Nanobody substitutions against a Proteinivorax DUF1292 domain-containing protein

The starting design was a 112-residue nanobody (VHH) that sat against a helix and a neighboring loop of the target, a DUF1292 domain-containing protein from Proteinivorax. All structures and binding effects described here were computed predictions, not measurements.

Target sequence: MTYNLKDLKEKHRKNKDTISLTLHNNKEVKCDVLSIFTVKNKEYIAVLPKKSETVLLYRYNERNYSPVLTNIEDSREYALVSHRFMKLNQ

Starting nanobody: EVQLVESGGGLVQAGGSLRLSCVASGITLSNNVLAWYRQPPGNERDWVATIYKKMTIYADSVKGRFTVSRDNAKNTLYLQMNSLEPEDTATYYCWDFDNNIWGQGTLVTVSS

Predicted complex (target, then binder):
């Protein structure tokens, strides 16, 4: 379990360009928001932790006008979303 | 003719390291979306990591242990595998997503 969110509803957006995540090990990670995008009618968010080249992906929803990020548990879904994200950046 | 050729597989004890290479011919990898997959014995092919330019994305099972990189001058994709576990035993494949081309695979066996 490397970068799973501590809570399935983790987040609070102060600035559209950045977001702070609380991971399952209670580590706080400040990330740049790279993209919010749709794959097969579901929304996802790609973020880049500061000082990293490794992109993290989460499901993206809004509830009461606040973003709600949840883990992508299915590895096949994660792979599809990762390939689609990379293609958007070509 | 376009080909991807993996190498560097072998037998290693748990906790050990290996570096896999994927050399492309007939295409240039530098602007393509590339991935590593692996197929454990008797199982389906599983995604390991994706890379485009400097951006990488890893499967949760390998984060922190595996690192993907590329050398554009050598037209080569690498997979550095550290802290290997018996569950990492598989045939490893590189994949060029843009051209839908797979390599032949290289076998990695991790013994306990």
């Amino acid at each position: 379990m490397t970068y799973n969110l501590k809570d399935l509803k983790e987040k609070h957006r102060k600035n559209k360009d950045t977001i702070s995540l609380t991971l399952h090990n209670n580590k706080e990670v400040k990330c740049d928001v790279l993209s919010i995008f749709t794959v097969k009618n579901k929304e996802y968010i790609a973020v880049l932790p500061k000082k990293s080249e490794t992109v993290l992906l989460y499901r993206y929803n809004e509830r009461n006008y606040s973003p709600v990020l949840t883990n992508i548990e299915d590895s096949r879904e994660y792979a599809l979303v990762s390939h689609r994200f990379m293609k958007l950046n070509q | 003719e376009v080909q991807l050729v993996e190498s560097g597989g072998g037998l290693v004890q748990a906790g050990g390291s290996l570096r896999l290479s994927c050399v492309a011919s007939g295409i240039t990898l530098s602007n393509n979306v590339l991935a590593w997959y692996r197929q454990p014995p008797g199982n389906e092919r599983d995604w390991v990591a994706t890379i485009y330019k400097k951006m990488t994305i890893y499967a949760d099972s390998v984060k922190g242990r595996f690192t993907v990189s590329r050398d554009n001058a050598k037209n080569t994709l690498y997979l550095q595998m550290n802290s290997l576990e018996p569950e990492d035993t598989a045939t490893y494949y590189c994949w060029d997503f843009d051209n839908n081309i797979w390599g032949q695979g290289t076998l990695v066996t991790v013994s306990s």

Numbering is sequential along each chain and follows no antibody scheme. The nanobody's CDR2 paired backbone to backbone with target Glu53 and Val55 and packed against the helix around Met86. CDR1 and CDR3 met target His83, Lys87 and Gln90. In the framework, Trp47 lay on target Tyr78, Ala79 and Ser82, and Glu44 formed a salt bridge with target Arg76.

Round 1 tried T56I in CDR2, where Thr56 hydrogen-bonded to target Glu53, Thr54 and Val55. Predicted binding was essentially unchanged, and the starting design remained the running best. Ile56 kept only the backbone pairing with Glu53 and Val55, suggesting that the threonine hydroxyl added little.

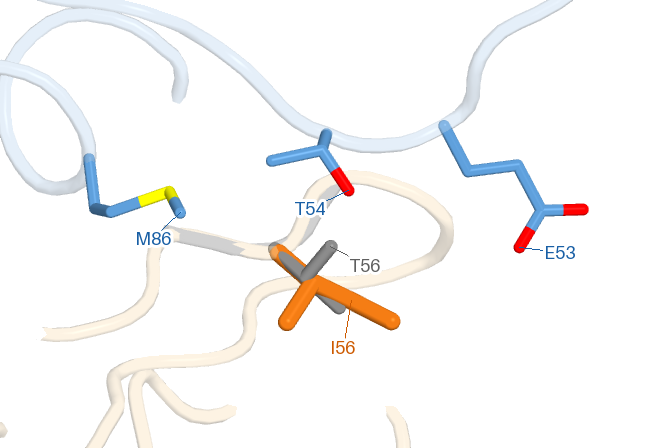
T56I beside target Glu53, Thr54 and Met86, with the old side chain gray, the new one orange and target residues blue. The close-ups each come from a single predicted structure, whose polar contacts are dashed; the discussion ignores those that don't recur across predictions.

Round 2 made I57K in CDR2. Ile57 had nestled among target Val55, Leu57, Tyr78, Ser82 and Met86. The variant was predicted to bind far more weakly and was dropped. It could not be placed reliably on the target, probably because burying a charge in this largely nonpolar pocket is costly.

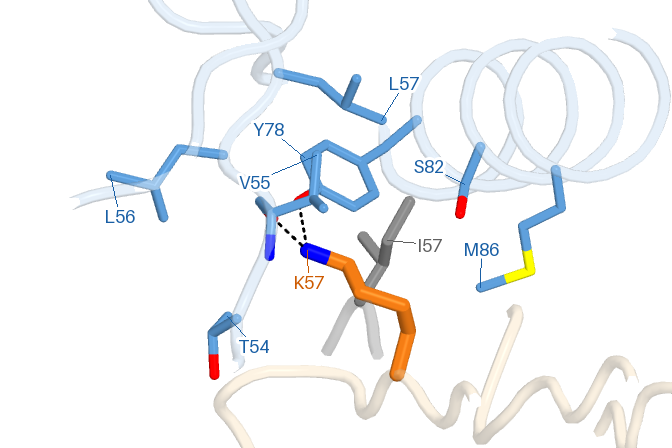
I57K among target Val55, Leu57, Tyr78, Ser82 and Met86.

In round 3, M55L replaced a CDR2 methionine that touched target Val55, Phe85, Met86 and Asn89. The variant outperformed the starting design in silico and became the running best. Leu55 contacted target Leu48, Val55 and Met86, while binder Lys54 came to rest on target Glu53 and binder Tyr37 traded its hydrogen bond with target His83 for packing. The less flexible leucine may have settled more readily against this patch.

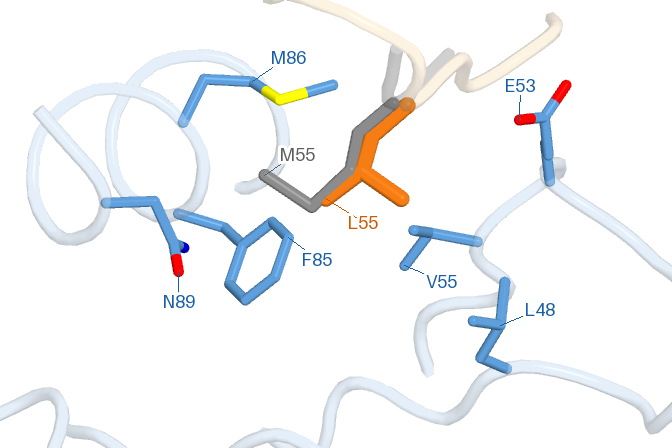
M55L with target Leu48, Val55, Phe85, Met86 and Asn89.

Round 4 introduced V33I in CDR1, where Val33 lay against target Met86 and Gln90. This was computed to be favorable and was carried forward with M55L. Ile33 also reached target Lys87, although binder Asn31 lost its backbone hydrogen bond to target Gln90. The extra carbon plausibly filled space along the helix.

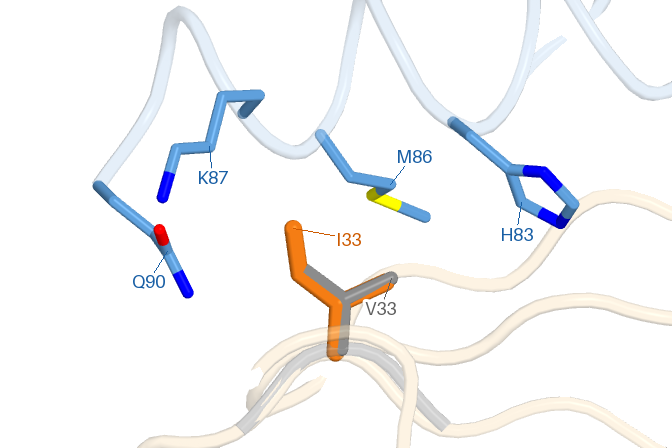
V33I facing target His83, Met86, Lys87 and Gln90.

Round 5 changed that isoleucine, in contact with target Met86, Lys87 and Gln90, through I33Q. The substitution was predicted to diminish binding sharply and was discarded. Gln33 touched only Met86. Binder Thr50 lost its hydrogen bond to target His83, and binder Asp98 its salt bridge to target Lys87. A polar amide seemed a poor replacement for nonpolar bulk here.

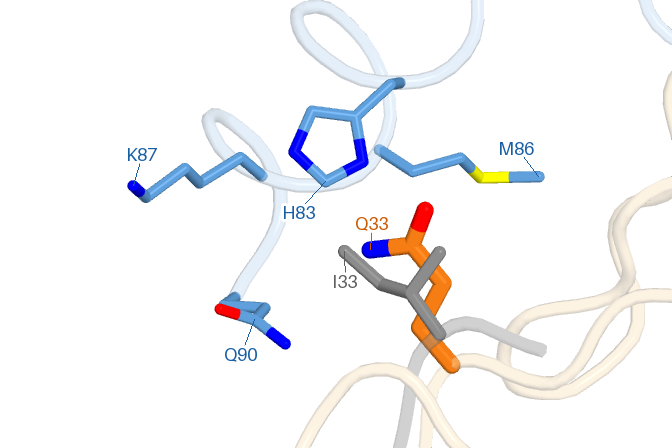
I33Q near target His83, Met86, Lys87 and Gln90.

Round 6 combined N32I/Y52S/Y58K. Asn32 in CDR1 grazed target Gln90, while in CDR2 Tyr52 covered target Met86, Asn89 and Gln90 and Tyr58 leaned on target Thr54. The combination underperformed badly in silico and was not kept. Ile32 made no lasting contact, Ser52 reached only Met86, and Lys58 merely brushed target Thr54 and Tyr78. Removing the aromatic rings may have cost packing, but no substitution was tested alone.

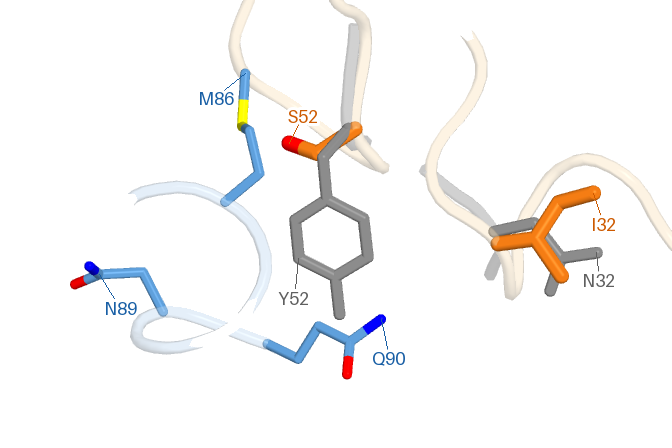
Y52S and N32I with target Met86, Asn89 and Gln90.

Round 7 tested I33L/Y58V/D98A. Ile33 had touched target Met86, Lys87 and Gln90, and Tyr58 target Thr54. Asp98 in CDR3 had supplied the salt bridge to Lys87 and a hydrogen bond to Gln90. The set was computed to be strongly unfavorable and was rejected. No dependable binding pose emerged. Loss of the carboxylate was a possible cause, though it could not be separated from the other changes.

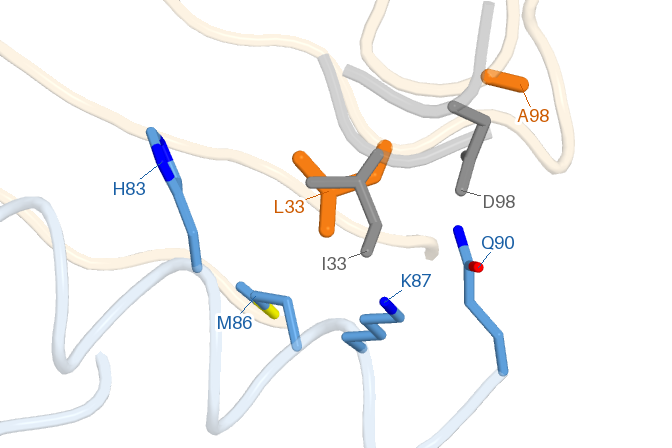
I33L and D98A with target His83, Met86, Lys87 and Gln90.

Round 8 repeated T56I, now alongside Leu55 and Ile33, with binder Thr56 still bonded to target Glu53, Thr54 and Val55. It was computed to be neutral, and the running best stood. The backbone pairing again survived, while binder Lys54 left target Glu53. The main chain appeared to matter more than the side chain at this position.

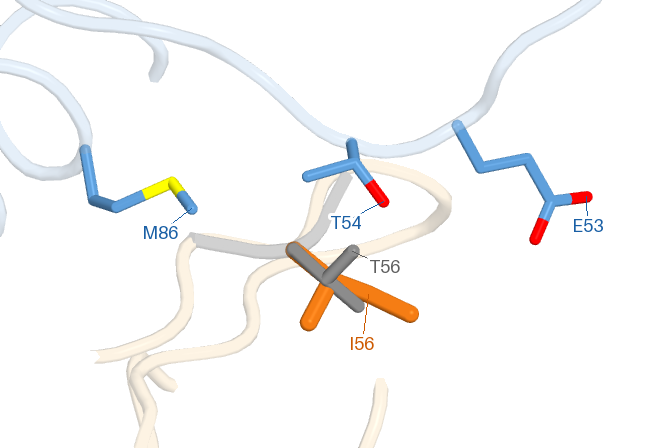
T56I next to target Glu53, Thr54 and Met86.

In round 9, I51P altered a CDR2 residue that only skimmed target Met86. The variant was predicted to bind much more weakly and was set aside. Its position on the target was uncertain. Proline lacks a backbone NH and restricts the chain, so it may have distorted the strand leading into CDR2.

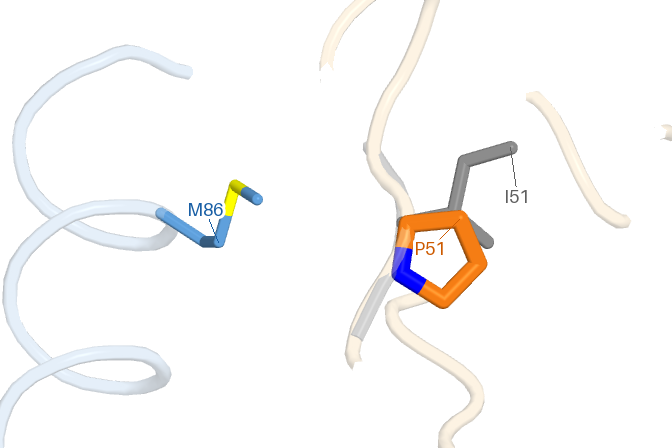
I51P near target Met86.

Round 10 tried T50N in CDR2. Thr50 hydrogen-bonded to target Ser82 and His83 and packed against His83 and Met86. The variant performed about as well in silico and was not adopted. Asn50 kept both hydrogen bonds and the Met86 contact but gave up packing on His83, and the salt bridge from binder Asp98 disappeared. In this background, the amide apparently could stand in for the hydroxyl.

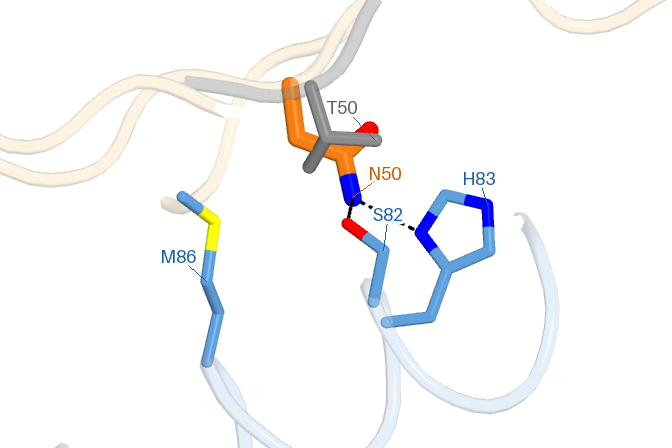
T50N with target Ser82, His83 and Met86.

Round 11 made F97Y in CDR3, where Phe97 rested on target His83. Predicted binding hardly moved, so phenylalanine stayed. Tyr97 made the same contact, and its hydroxyl seemed to contribute nothing further.

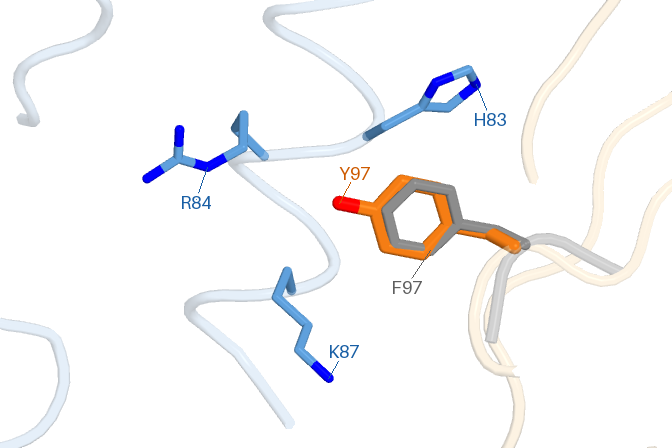
F97Y beside target His83, Arg84 and Lys87.

Round 12 lengthened a CDR1 side chain with N31Q. Asn31 had only marginal contact with target Gln90. The substitution was computed to be neutral and was left out. Gln31 was just as peripheral, which likely explained the indifference.

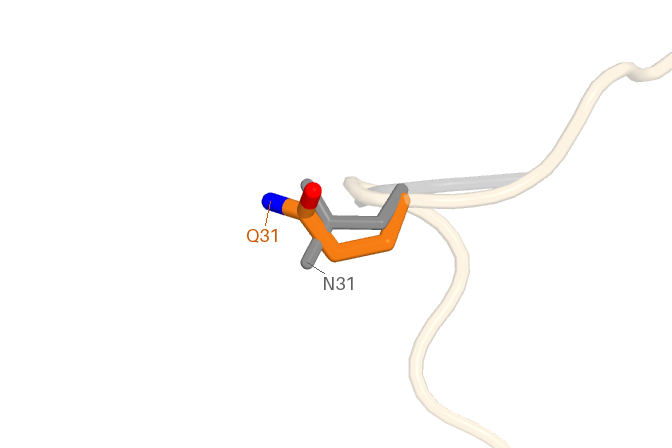
N31Q, with no target residue close enough to be drawn.

Round 13 reworked CDR2 with Y52R/L55E/I57V. Tyr52 had covered target Met86, Asn89 and Gln90, Leu55 had touched target Leu48, Val55, Phe85 and Met86, and Ile57 had occupied the pocket beside target Tyr78 and Ser82. The trio was predicted to diminish binding greatly and was abandoned. No credible complex was obtained. The new charges over a mostly nonpolar surface were plausible causes, though neither was isolated.

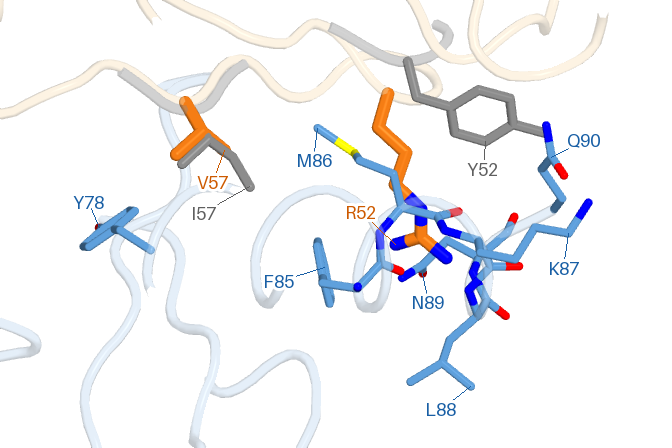
I57V and Y52R laid onto the earlier design's pose, near target Tyr78, Phe85, Met86, Asn89 and Gln90.

Round 14 applied L55K to the leucine lying on target Leu48, Val55, Phe85 and Met86. The variant roughly matched the running best in silico, and leucine was retained. Lys55 contacted target Leu34 and Val55. Its hydrocarbon stem may have provided packing while the charged tip stayed exposed.

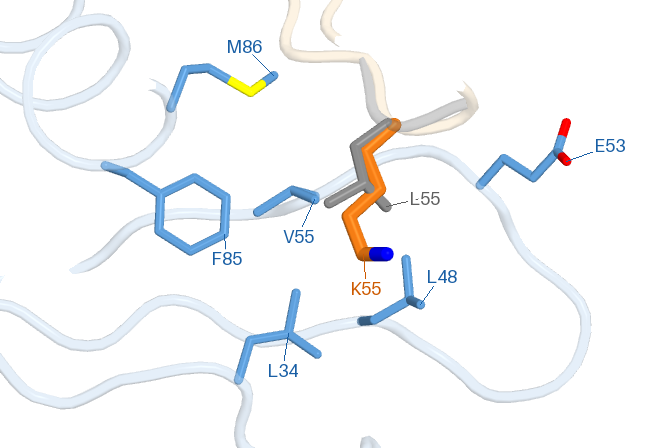
L55K among target Leu34, Leu48, Glu53, Val55, Phe85 and Met86.

Round 15 brought together Y52R/I57R/F97L, replacing the tyrosine over target Met86, Asn89 and Gln90, the isoleucine in the pocket, and the phenylalanine on target His83. The variant was predicted to bind far more weakly and went no further. It found no well-defined pose. Binder Arg57 may have clashed with the pocket as lysine seemed to, but the other substitutions could have contributed.

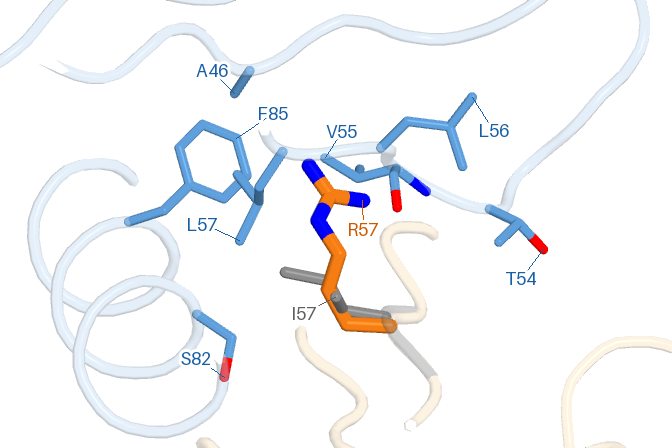
I57R laid onto the earlier design's pose, among target Val55, Leu57, Ser82 and Phe85.

Round 16 tested N32D/A35P/I57V. In CDR1, Asn32 and Ala35 lightly brushed target Gln90 and His83, respectively, while Ile57 contacted target Val55, Leu57, Tyr78, Ser82 and Met86. The combination was predicted to boost binding and became the running best. Asp32 had no stable target contact, Pro35 packed against His83, and Val57 kept Val55, Ser82 and Met86. Binder Thr50 lost its hydrogen bond to Ser82. The proline contact may have helped, but the gain could not be assigned to one substitution. The result also suggested that I57V alone did not explain round 13.

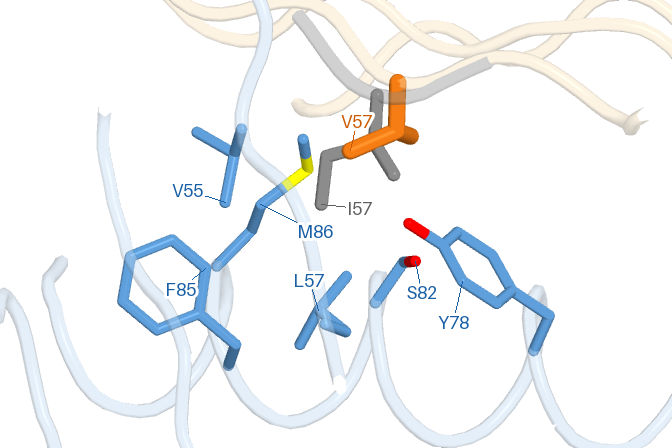
I57V with target Val55, Leu57, Tyr78, Ser82, Phe85 and Met86.

Round 17 returned to T50N in this new background, where Thr50 hydrogen-bonded to target His83 and packed against His83 and Met86. This time it was computed to be strongly unfavorable, and threonine was kept. Asn50 bonded to target Ser82 and His83 and touched Met86, while binder Asp98 lost its hydrogen bond to target Gln90. These contacts did not explain so large a drop. The contrast with round 10 suggested that tolerance here depended on the surrounding residues.

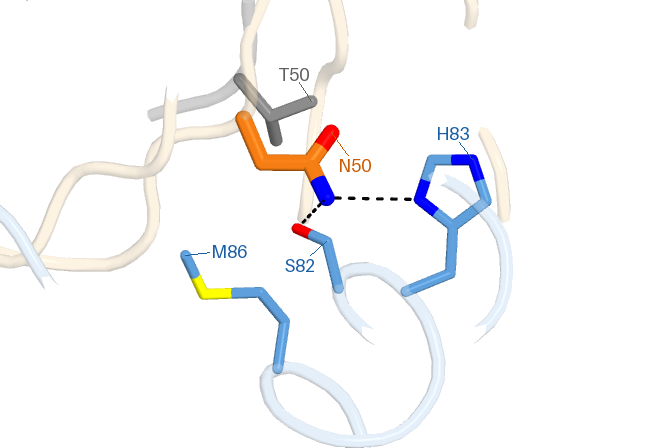
T50N facing target Ser82, His83 and Met86.

The best design overall came from round 16 and carried N32D/V33I/A35P/M55L/I57V. It had a confidently modelled interface and was predicted to bind far more tightly than the starting design.

Final nanobody: EVQLVESGGGLVQAGGSLRLSCVASGITLSNDILPWYRQPPGNERDWVATIYKKLTVYADSVKGRFTVSRDNAKNTLYLQMNSLEPEDTATYYCWDFDNNIWGQGTLVTVSS

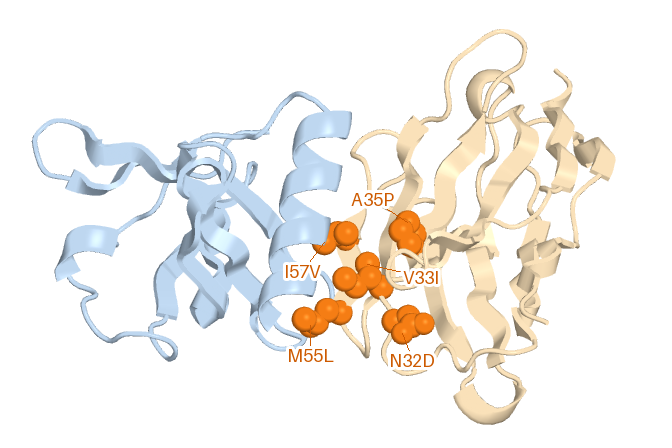
The final complex, with the target pale blue, the nanobody pale orange and side chains that differ from the start as orange spheres.

The predictions favored nonpolar packing around target Met86 and Val55: isoleucine at binder position 33, leucine at 55 (where lysine was tolerated), and valine or isoleucine at 57. Target His83 was met by binder Thr50, Pro35 and an aromatic ring at 97, while position 56 appeared to work mainly through its backbone. Binder Tyr52, Tyr58 and Asp98 looked worth keeping, although they were changed only in combinations, and the framework contacts of Glu44 and Trp47 were never tested. The predictions argued against a positive charge at 57, glutamine at 33, proline at 51, and asparagine at 50 once N32D/A35P/I57V was in place.